Substitutions in a helical minibinder against PemK

The target is the growth inhibitor PemK from Actinomycetes, a member of a family of bacterial toxins. The binder is a 76-residue helical protein modelled against one face of it.

Target sequence, which may cover only one domain of the protein: MAAMASPPGDFLGPLDPAYAPDPDGDPDPGEVVWAEVPYEDDPRQGKDRPVLVVGDDGPWLLGMYLTSKDHDRDHEQERRAGRLWVDVGPGGWDSKGRPSEVRVNRVVRVDPATVRREGAVLARDRWDEVMAAWAPVSRGRAGRG

Starting design: QLDEEDEELLREFKEEFEKVLARFEDSPRAEEYRALFREYFEDLRSLLAKGFSRSLAKQLFDFKKNEAEERMRAAQ

This is the structural model for those sequences.
């Protein structure tokens, strides 16, 4: 397979996905997949992370990445300014059962051909909380114009 | 609907928003800031009224307050 072009930067447009995690076809909103997430301050580098699918933008999946509260947070606590995290508990994306959180105010684009799927799904009640946190944050971004 | 603990939390949020607004009361944009924080407060109230957790409301409150405060300070 030919090398794929890197996705464009972060997505800043509106989201209105319907929760529909379905193992058939492309990843759907509500599924958690593994993908390379670029660092905000150095997008030539990144980290492999669980990513909640929240929609698509043309050829790209749109996602919000997850991190465990016990492992990755210790190194990033000093860099939490300007980041909105929503607790989502444990799930199939973490075999050690560690509680996770979703970064809500950064929507990344990922190439669907490069994601790895293990069938993990964010529960509906957690999905509802993530979307409820995103909605007021998205209005703030829209009002900056 | 909102229970007594939800109402207490909302009073705390409003008190903190008013402290921030007081620091910018002489700004020519003070009315814009008051409208912004009124919108934030209604969003937080709506979350709790819909049955979302107080933990979520606190996370959103901290984020919105700090983000707005930083922008308001930078615009001085």
């Amino acid at each position: 397979m030919a090398a794929m072009a890197s996705p464009p930067g972060d997505f800043l447009g509106p989201l209105d996905p319907a929760y529909a995690p379905d193992p058939d076809g492309d990843p759907d909103p509500g599924e958690v997949v593994w993908a390379e997430v670029p660092y905000e301050d150095d997008p030539r580098q990144g980290k492999d992370r669980p990513v909640l699918v929240v929609g698509d933008d043309g050829p790209w999946l749109l996602g919000m990445y997850l991190t465990s509260k016990d492992h990755d947070r210790d190194h990033e606590q000093e860099r939490r300014a300007g980041r909105l995290w929503v607790d989502v508990g444990p799930g199939g994306w973490d075999s050690k059962g560690r509680p996770s959180e979703v970064r809500v105010n950064r929507v990344v684009r990922v190439d669907p051909a490069t994601v790895r799927r293990e069938g993990a799904v964010l529960a509906r009640d957690r999905w509802d909380e993530v979307m409820a946190a995103w909605a007021p944050v998205s209005r703030g971004r829209a009002g900056r114009g | 609907q909102l229970d007594e603990e939800d109402e207490e939390l909302l009073r705390e949020f409003k008190e903190e928003f008013e402290k921030v607004l007081a620091r910018f009361e002489d700004s020519p944009r003070a009315e814009e800031y008051r409208a912004l924080f009124r919108e934030y407060f209604e969003d937080l109230r709506s979350l709790l009224a819909k049955g979302f957790s107080r933990s979520l409301a606190k996370q959103l409150f901290d984020f919105k307050k700090n983000e707005a405060e930083e922008r308001m300070r930078a615009a001085q």

The target's site has two main parts. One is a helical stretch carrying Asp128, Glu129, Ala132, Pro136, Val137 and Arg139. The other is a loop from Gly82 to Leu84 that leads into a strand at Trp85 and Val86, with Asn105 nearby. All structures and effects described here are predictions from a structural model, plausible but untested by experiment.

In the starting design, the binder's second helix forms salt bridges from Glu39 and Asp43 to target Arg139 and rests Leu47 on target Ala132. Phe52, in the following loop, lies across the target's Asp128, Glu129 and Ala132. The binder's third helix supplies nonpolar contacts through Leu56, Leu60 and Phe63, and hydrogen bonds through Gln59 and Lys64. Each step is compared with the baseline, the best design up to that point.

Step 1 introduces K64L in the third helix, and the design ranks higher. Lys64 donates a hydrogen bond to the backbone of target Pro136, whereas the leucine has no persistent contact. The salt bridge from binder Glu39 to target Arg139 also disappears, so the contacts do not explain the gain. One possibility is that an uncharged, helix-favoring side chain is easier to accommodate beside the target's nonpolar Pro136 and Val137. K64L enters the baseline.

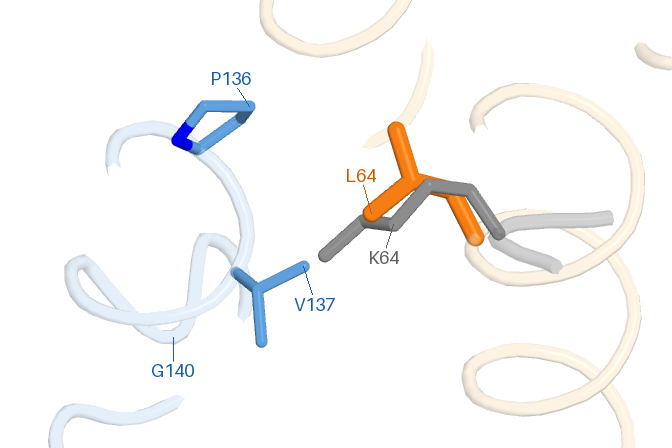
K64L near target Pro136, Val137 and Gly140, with the old side chain in gray, the new one in orange and target residues in blue. Dashes in these pictures mark polar contacts in a single prediction; the text goes by what most predictions agree on, which may be fewer bonds.

Step 2 tests R71D, farther along the same helix, and the ranking is essentially unchanged. Arg71 only grazes target Gly140 and Gly143, while the aspartate lies against target Arg144 and forms a salt bridge with it. The charges are complementary, but an ion pair at the edge of an interface competes with water and may be worth little. The baseline keeps Arg71.

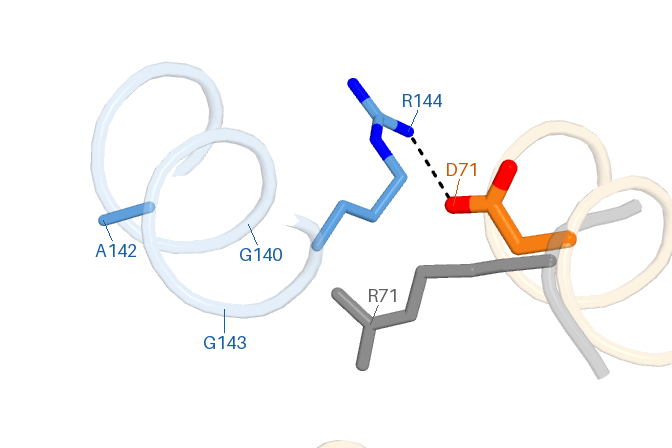
R71D with target Gly140, Gly143 and Arg144.

In step 3, A68D scores below the baseline and is dropped. Neither residue at this third-helix position is in regular contact with the target. Aspartate favors a helix less than alanine does, which may impose a cost within the binder that nothing in this design offsets.

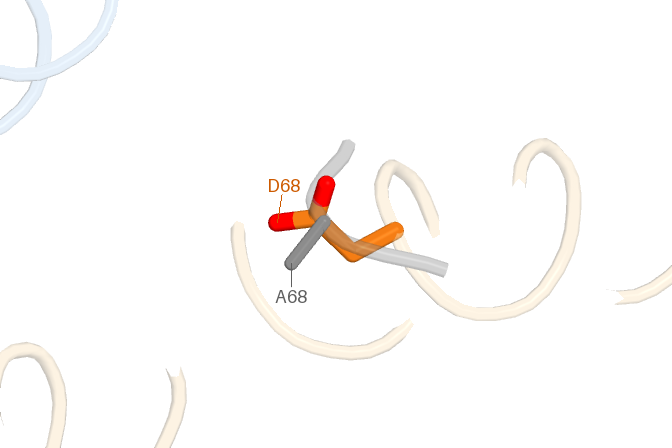
A68D, with no target residue close enough to be drawn.

The substitution in step 4 is E67Q, which ranks level with the baseline. Glu67, on the third helix, brushes target Gly82, and the glutamine makes no lasting contact. The negative charge appears dispensable, but removing it brings no advantage, and the baseline stands.

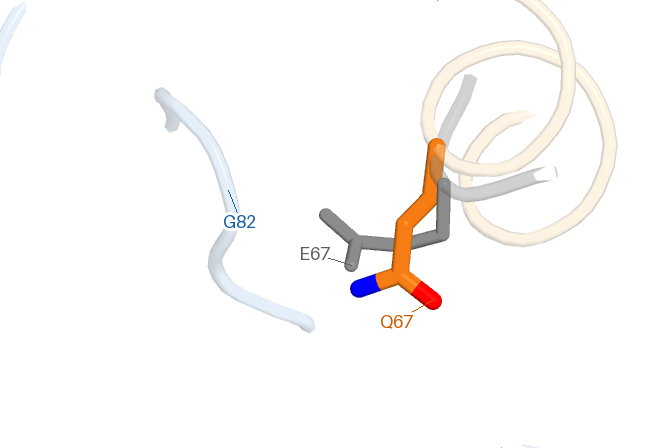
E67Q beside target Gly82.

Step 5 turns to the first helix with K19A, and predicted binding is about the same. Neither the lysine nor the alanine engages the target, which is consistent with the lack of effect. The substitution is not kept.

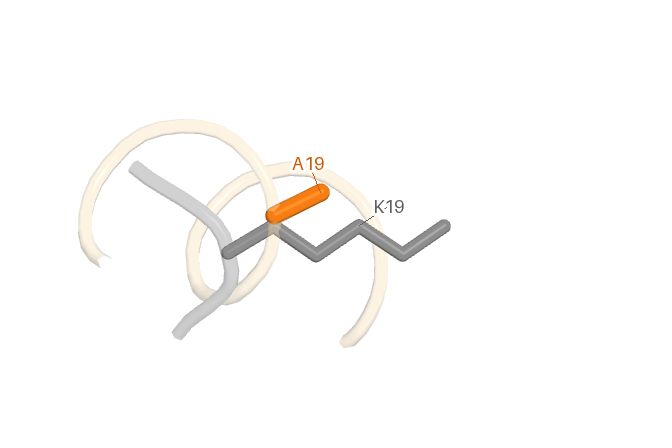
K19A, with no target residue within drawing range.

Step 6 combines E39Q, D43N, Q59M and R71P, and the design ranks far lower. Asn43 gives up both the packing against target Pro136 and the salt bridge to target Arg139 that the aspartate provides. Met59 rests on target Leu84, where the glutamine only skims the segment from Leu84 to Asp87, and neither Gln39 nor Pro71 holds a contact. Binder Leu56 also loses target Val86, and binder Phe63 loses target Asn105. The missing ion pair and a helix-breaking proline are both plausible causes, but their effects cannot be separated. All four substitutions are discarded.

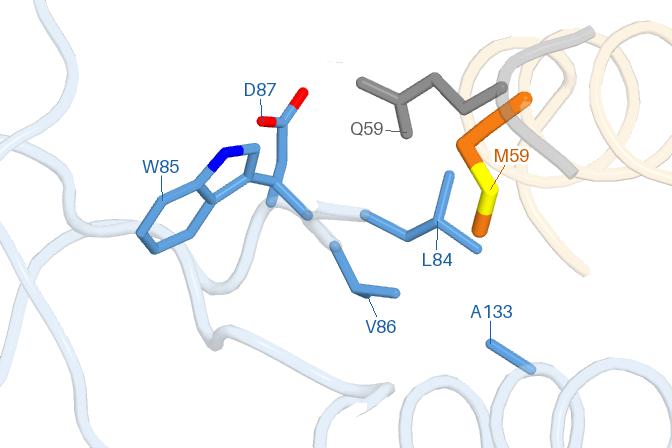
Q59M with target Leu84, Trp85, Val86 and Asp87.

With F52E in step 7, predicted binding is weaker. The ring of Phe52 covers the target's Asp128, Glu129 and Ala132, while the glutamate reaches only Glu129 and brings a like charge close to it. Lost surface coverage and repulsion probably both contribute, and a new contact between binder Glu39 and target Arg139 does not make up for them. Phe52 stays.

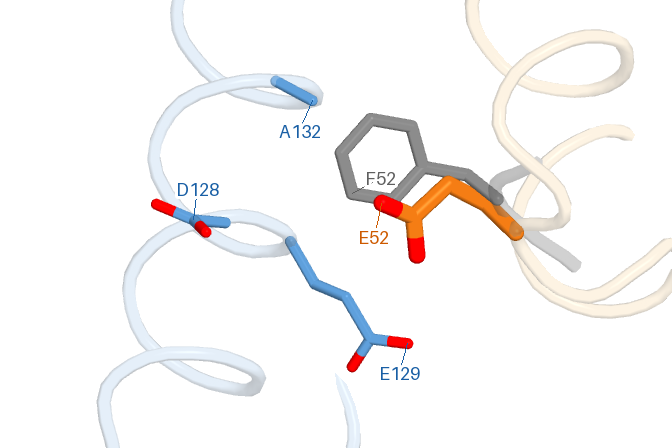
F52E against target Asp128, Glu129 and Ala132.

Step 8 tests E39Q alone, and the design scores about the same as the baseline. Glu39 has no stable contact in the baseline, and the glutamine lies against target Arg139 to no evident benefit. This second-helix position thus seems not to need a charge, and E39Q is unlikely to account by itself for the drop in step 6. The baseline is unchanged.

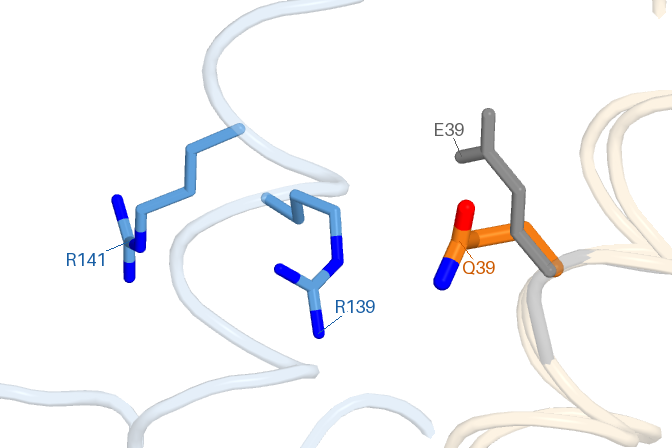
E39Q near target Arg139 and Arg141.

In step 9, L36V, F52Y, L60K and E67K together score far below the baseline. The model cannot place this variant on the target with confidence, so only the earlier contacts can be interpreted. Leu36 is clear of the target and Glu67 is marginal, but Phe52 covers the patch around target Ala132 and Leu60 sits on target Pro136. A lysine in that last, nonpolar setting is a reasonable suspect, although this step does not isolate it. None of the four is retained.

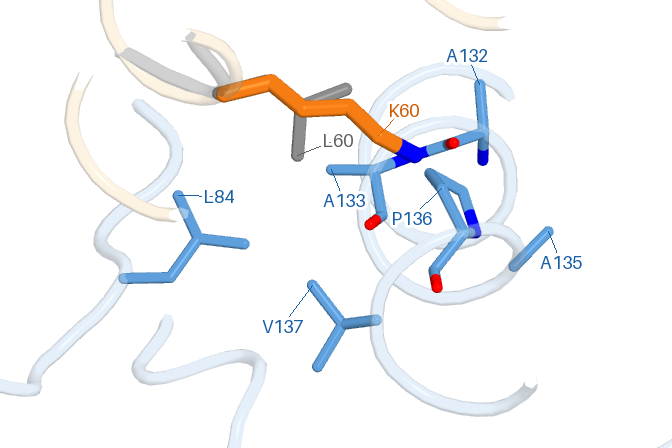
L60K, with the variant laid onto the earlier design's pose, among target Leu84, Ala133, Pro136 and Val137.

Step 10 combines E39Q, Q59N, N66F and E67Q, and the design ranks higher. On the third helix, Asn59 replaces the glutamine's glancing contacts with a hydrogen bond to the backbone of target Trp85. Phe66 settles against target Ala81 and Gly82, which Asn66 does not engage. Gln39 again meets target Arg139, and Gln67 lightly touches target Gly140. Because E39Q and E67Q are each neutral alone, the gain probably involves the new hydrogen bond, the added aromatic surface or both. All four substitutions pass into the baseline.

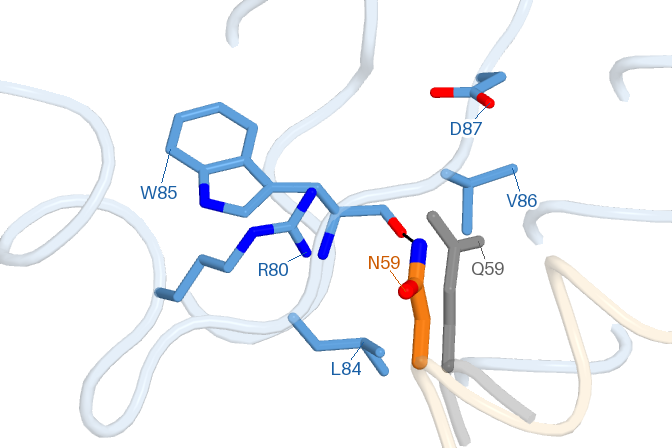
Q59N beside target Leu84, Trp85, Val86 and Asp87.

F52I, in step 11, ranks lower and is set aside. The isoleucine only grazes target Glu129, leaving the phenylalanine's contacts with target Asp128 and Ala132 unreplaced. Taken with F52E, this suggests that hydrophobicity alone is insufficient and that the position depends on the reach and flat face of the ring.

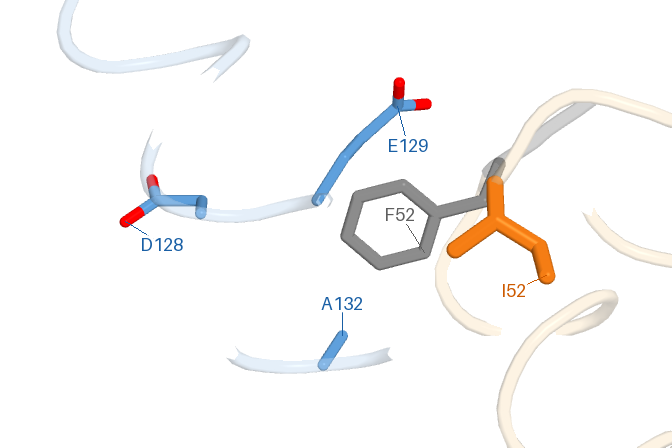
F52I with target Asp128, Glu129 and Ala132.

Step 12 makes the single substitution L60K, and predicted binding is much weaker. Leu60 packs against target Pro136, whereas the lysine variant has no reliable placement on the target. The surrounding target residues, including Leu84, Ala133 and Val137, are nonpolar, so a charge here would probably lose its water without finding a partner. This substitution could be enough to explain step 9, though it says nothing about the other three made there. The baseline keeps Leu60.

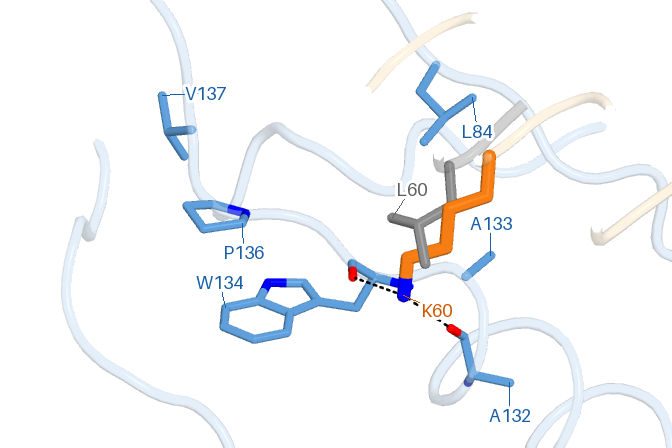
L60K with target Leu84, Ala133, Pro136 and Val137.

In step 13, R71Y leaves the ranking about where it is. Arg71 in the current baseline hydrogen-bonds to the backbone of target Gly140, and the tyrosine exchanges this for packing against target Arg144. As with R71D, one peripheral contact appears to be worth about as much as another. The tyrosine is not adopted.

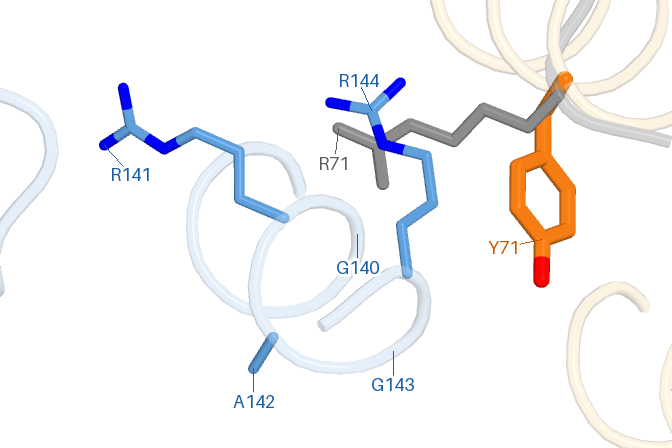
R71Y near target Gly140 and Arg144.

Step 14 reverses a charge on the second helix with D43R, and the design scores below the baseline. The arginine still packs against target Pro136, but the salt bridge to target Arg139 becomes a close approach of like charges, the likely source of the loss. Elsewhere, binder Phe63 leaves target Asn105, and binder Phe66 gives up target Gly82 while gaining Arg80. Asp43 remains in the baseline.

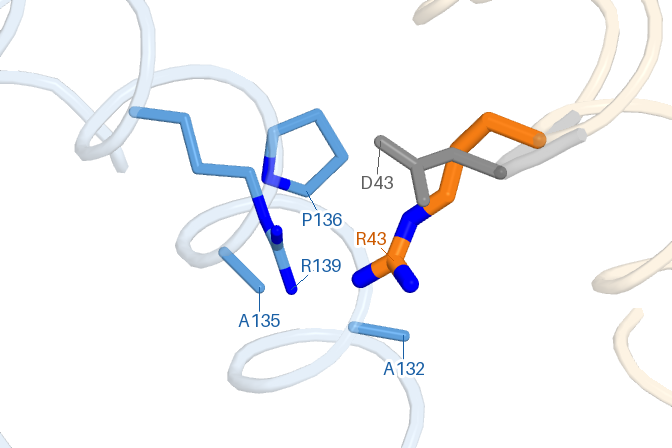
D43R with target Pro136 and Arg139.

For L60V in step 15, predicted binding is stronger. The valine keeps the leucine's contact with target Pro136 and adds one with target Ala133. Binder Leu47 also regains its contact with target Ala132, which has lapsed since the starting design. A smaller side chain that gains contacts suggests a shallow nonpolar site, where less bulk lets the binder sit closer to the target helix. L60V is carried forward.

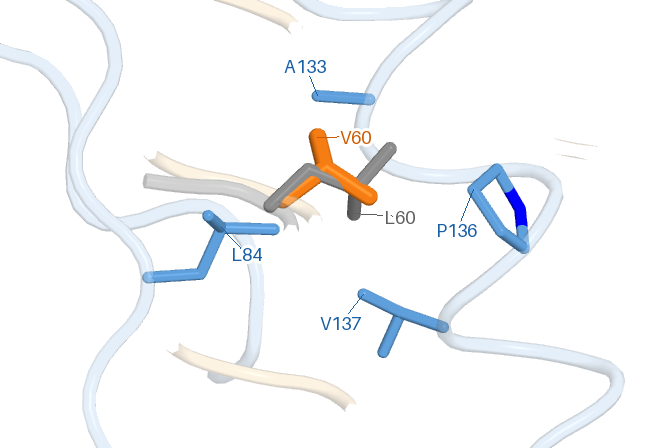
L60V among target Leu84, Ala133, Pro136 and Val137.

Step 16 tests D62E, which scores on a par with the baseline. Neither acidic residue maintains a contact with the target from this third-helix position, and the extra methylene group has no apparent effect. Asp62 is kept.

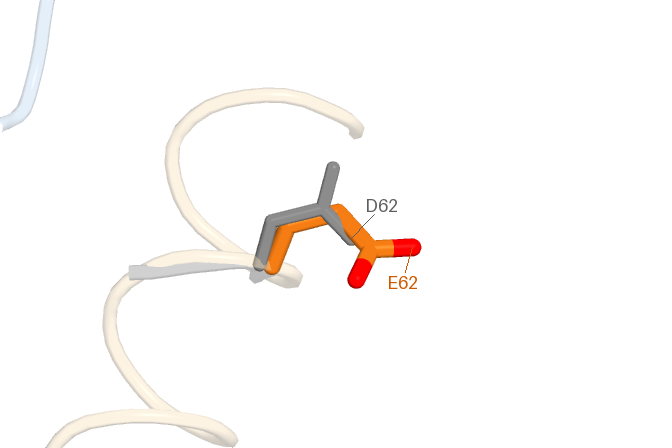
D62E, with no target residue near enough to be shown.

S55K, in step 17, ranks neither higher nor lower. Ser55, early in the third helix, has no regular partner on the target. The lysine forms a salt bridge with target Asp87 but also comes close to target Lys69, so attraction and repulsion may roughly cancel. The baseline retains the serine.

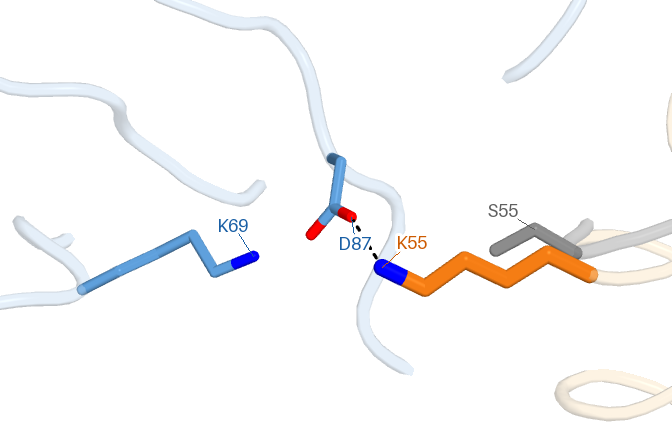
S55K with target Lys69 and Asp87.

Step 18 combines S55F, V60M, L64Y and Q67L, all on the third helix, and predicted binding is far weaker. Phe55 gains a contact with target Asp87, and Met60 adds target Leu84 to the valine's partners, Ala133 and Pro136. Tyr64 packs against target Pro136, as Leu64 does in this baseline. Leu67 loses the glutamine's slight contact with target Gly140, and binder Leu56 separates from target Val86. The larger side chains may crowd the interface and hold the helix away, but no single substitution can be blamed. The set is rejected.

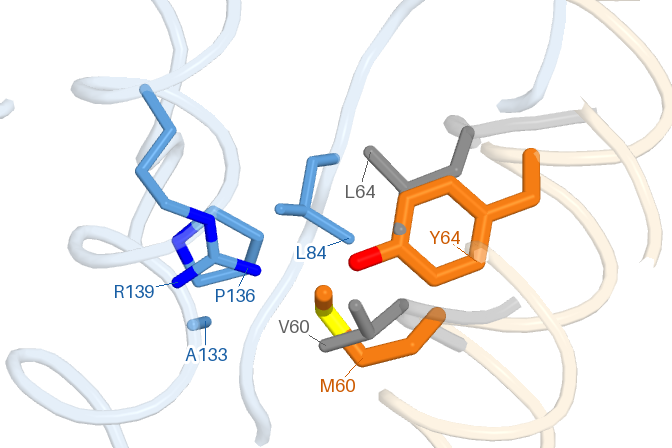
V60M and L64Y with target Leu84, Ala133, Pro136 and Arg139.

Step 19 combines Y33A and L36D on the second helix with A68D and R71D on the third, and the design ranks higher. None of the new side chains holds a contact with the target, and the hydrogen bond from Arg71 to the backbone of target Gly140 is lost. Instead, the binder shifts on the site. Its Asn59 gains a hydrogen bond to target Arg79, its Asp62 packs and forms a salt bridge with the same arginine, and its Phe66 leaves target Ala81 and Gly82.

The added negative charge may suit this arginine-rich surface, or the changes at positions 33 and 36 may alter how the binder's helices pack. Neither explanation is isolated. On an earlier baseline, A68D alone ranks lower and R71D alone is neutral, so any cost of Asp68 is either absent or outweighed in this setting. All four substitutions are kept.

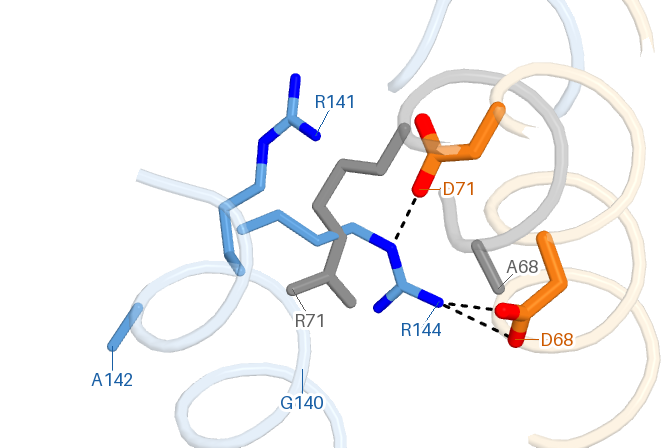
R71D and A68D near target Gly140, Arg141 and Arg144.

The design from step 19 is the best overall. It ranks far higher than the starting design, and its interface is predicted with confidence. It carries Y33A, L36D, E39Q, Q59N, L60V, K64L, N66F, E67Q, A68D and R71D.

Final design: QLDEEDEELLREFKEEFEKVLARFEDSPRAEEARADFRQYFEDLRSLLAKGFSRSLAKNVFDFLKFQDEEDMRAAQ

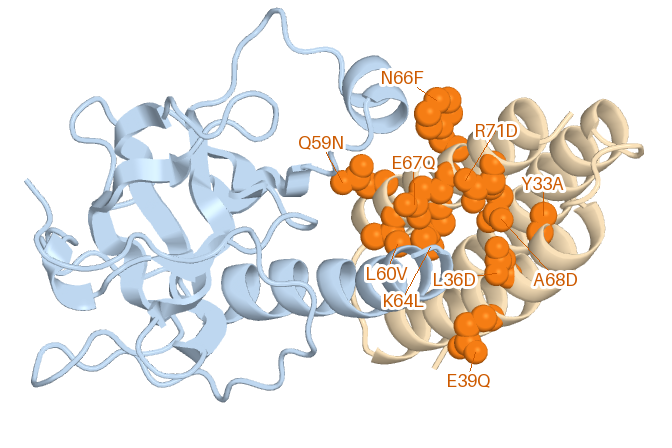
The final complex, with the target in pale blue, the binder in pale orange and the side chains that differ from the start as orange spheres.

The predictions favor a binder with closely fitting nonpolar side chains along the target helix. Position 60 does best with a compact valine against target Ala133 and Pro136, and position 64 with a leucine, which ends up on target Val137. Position 52 prefers phenylalanine, spread over target Asp128, Glu129 and Ala132. Binder Leu47 on target Ala132, Leu56 on target Val86 and Glu129, and Phe63 across the target's Arg79, Gly82 to Leu84, Asn105 and Val137 complete this surface, although these positions are never varied.

Around that core, the model favors an acidic residue at position 43 to pair with target Arg139. On the other side, the best design places Asn59 at the backbone of target Trp85, gathers Asn59, Asp62 and Phe66 around target Arg79, and extends Phe66 to target Arg80. The support for these residues comes from combined substitutions and is less direct.

The predictions argue most strongly against a lysine at position 60, and also against a positive charge at 43 and an acidic or smaller aliphatic residue at 52. Adding bulk at several third-helix positions at once also fares poorly. Single substitutions that create peripheral contacts at positions 39, 55 and 71 leave predicted binding about the same, so a good fit at the center appears to matter more than extra contacts at the rim.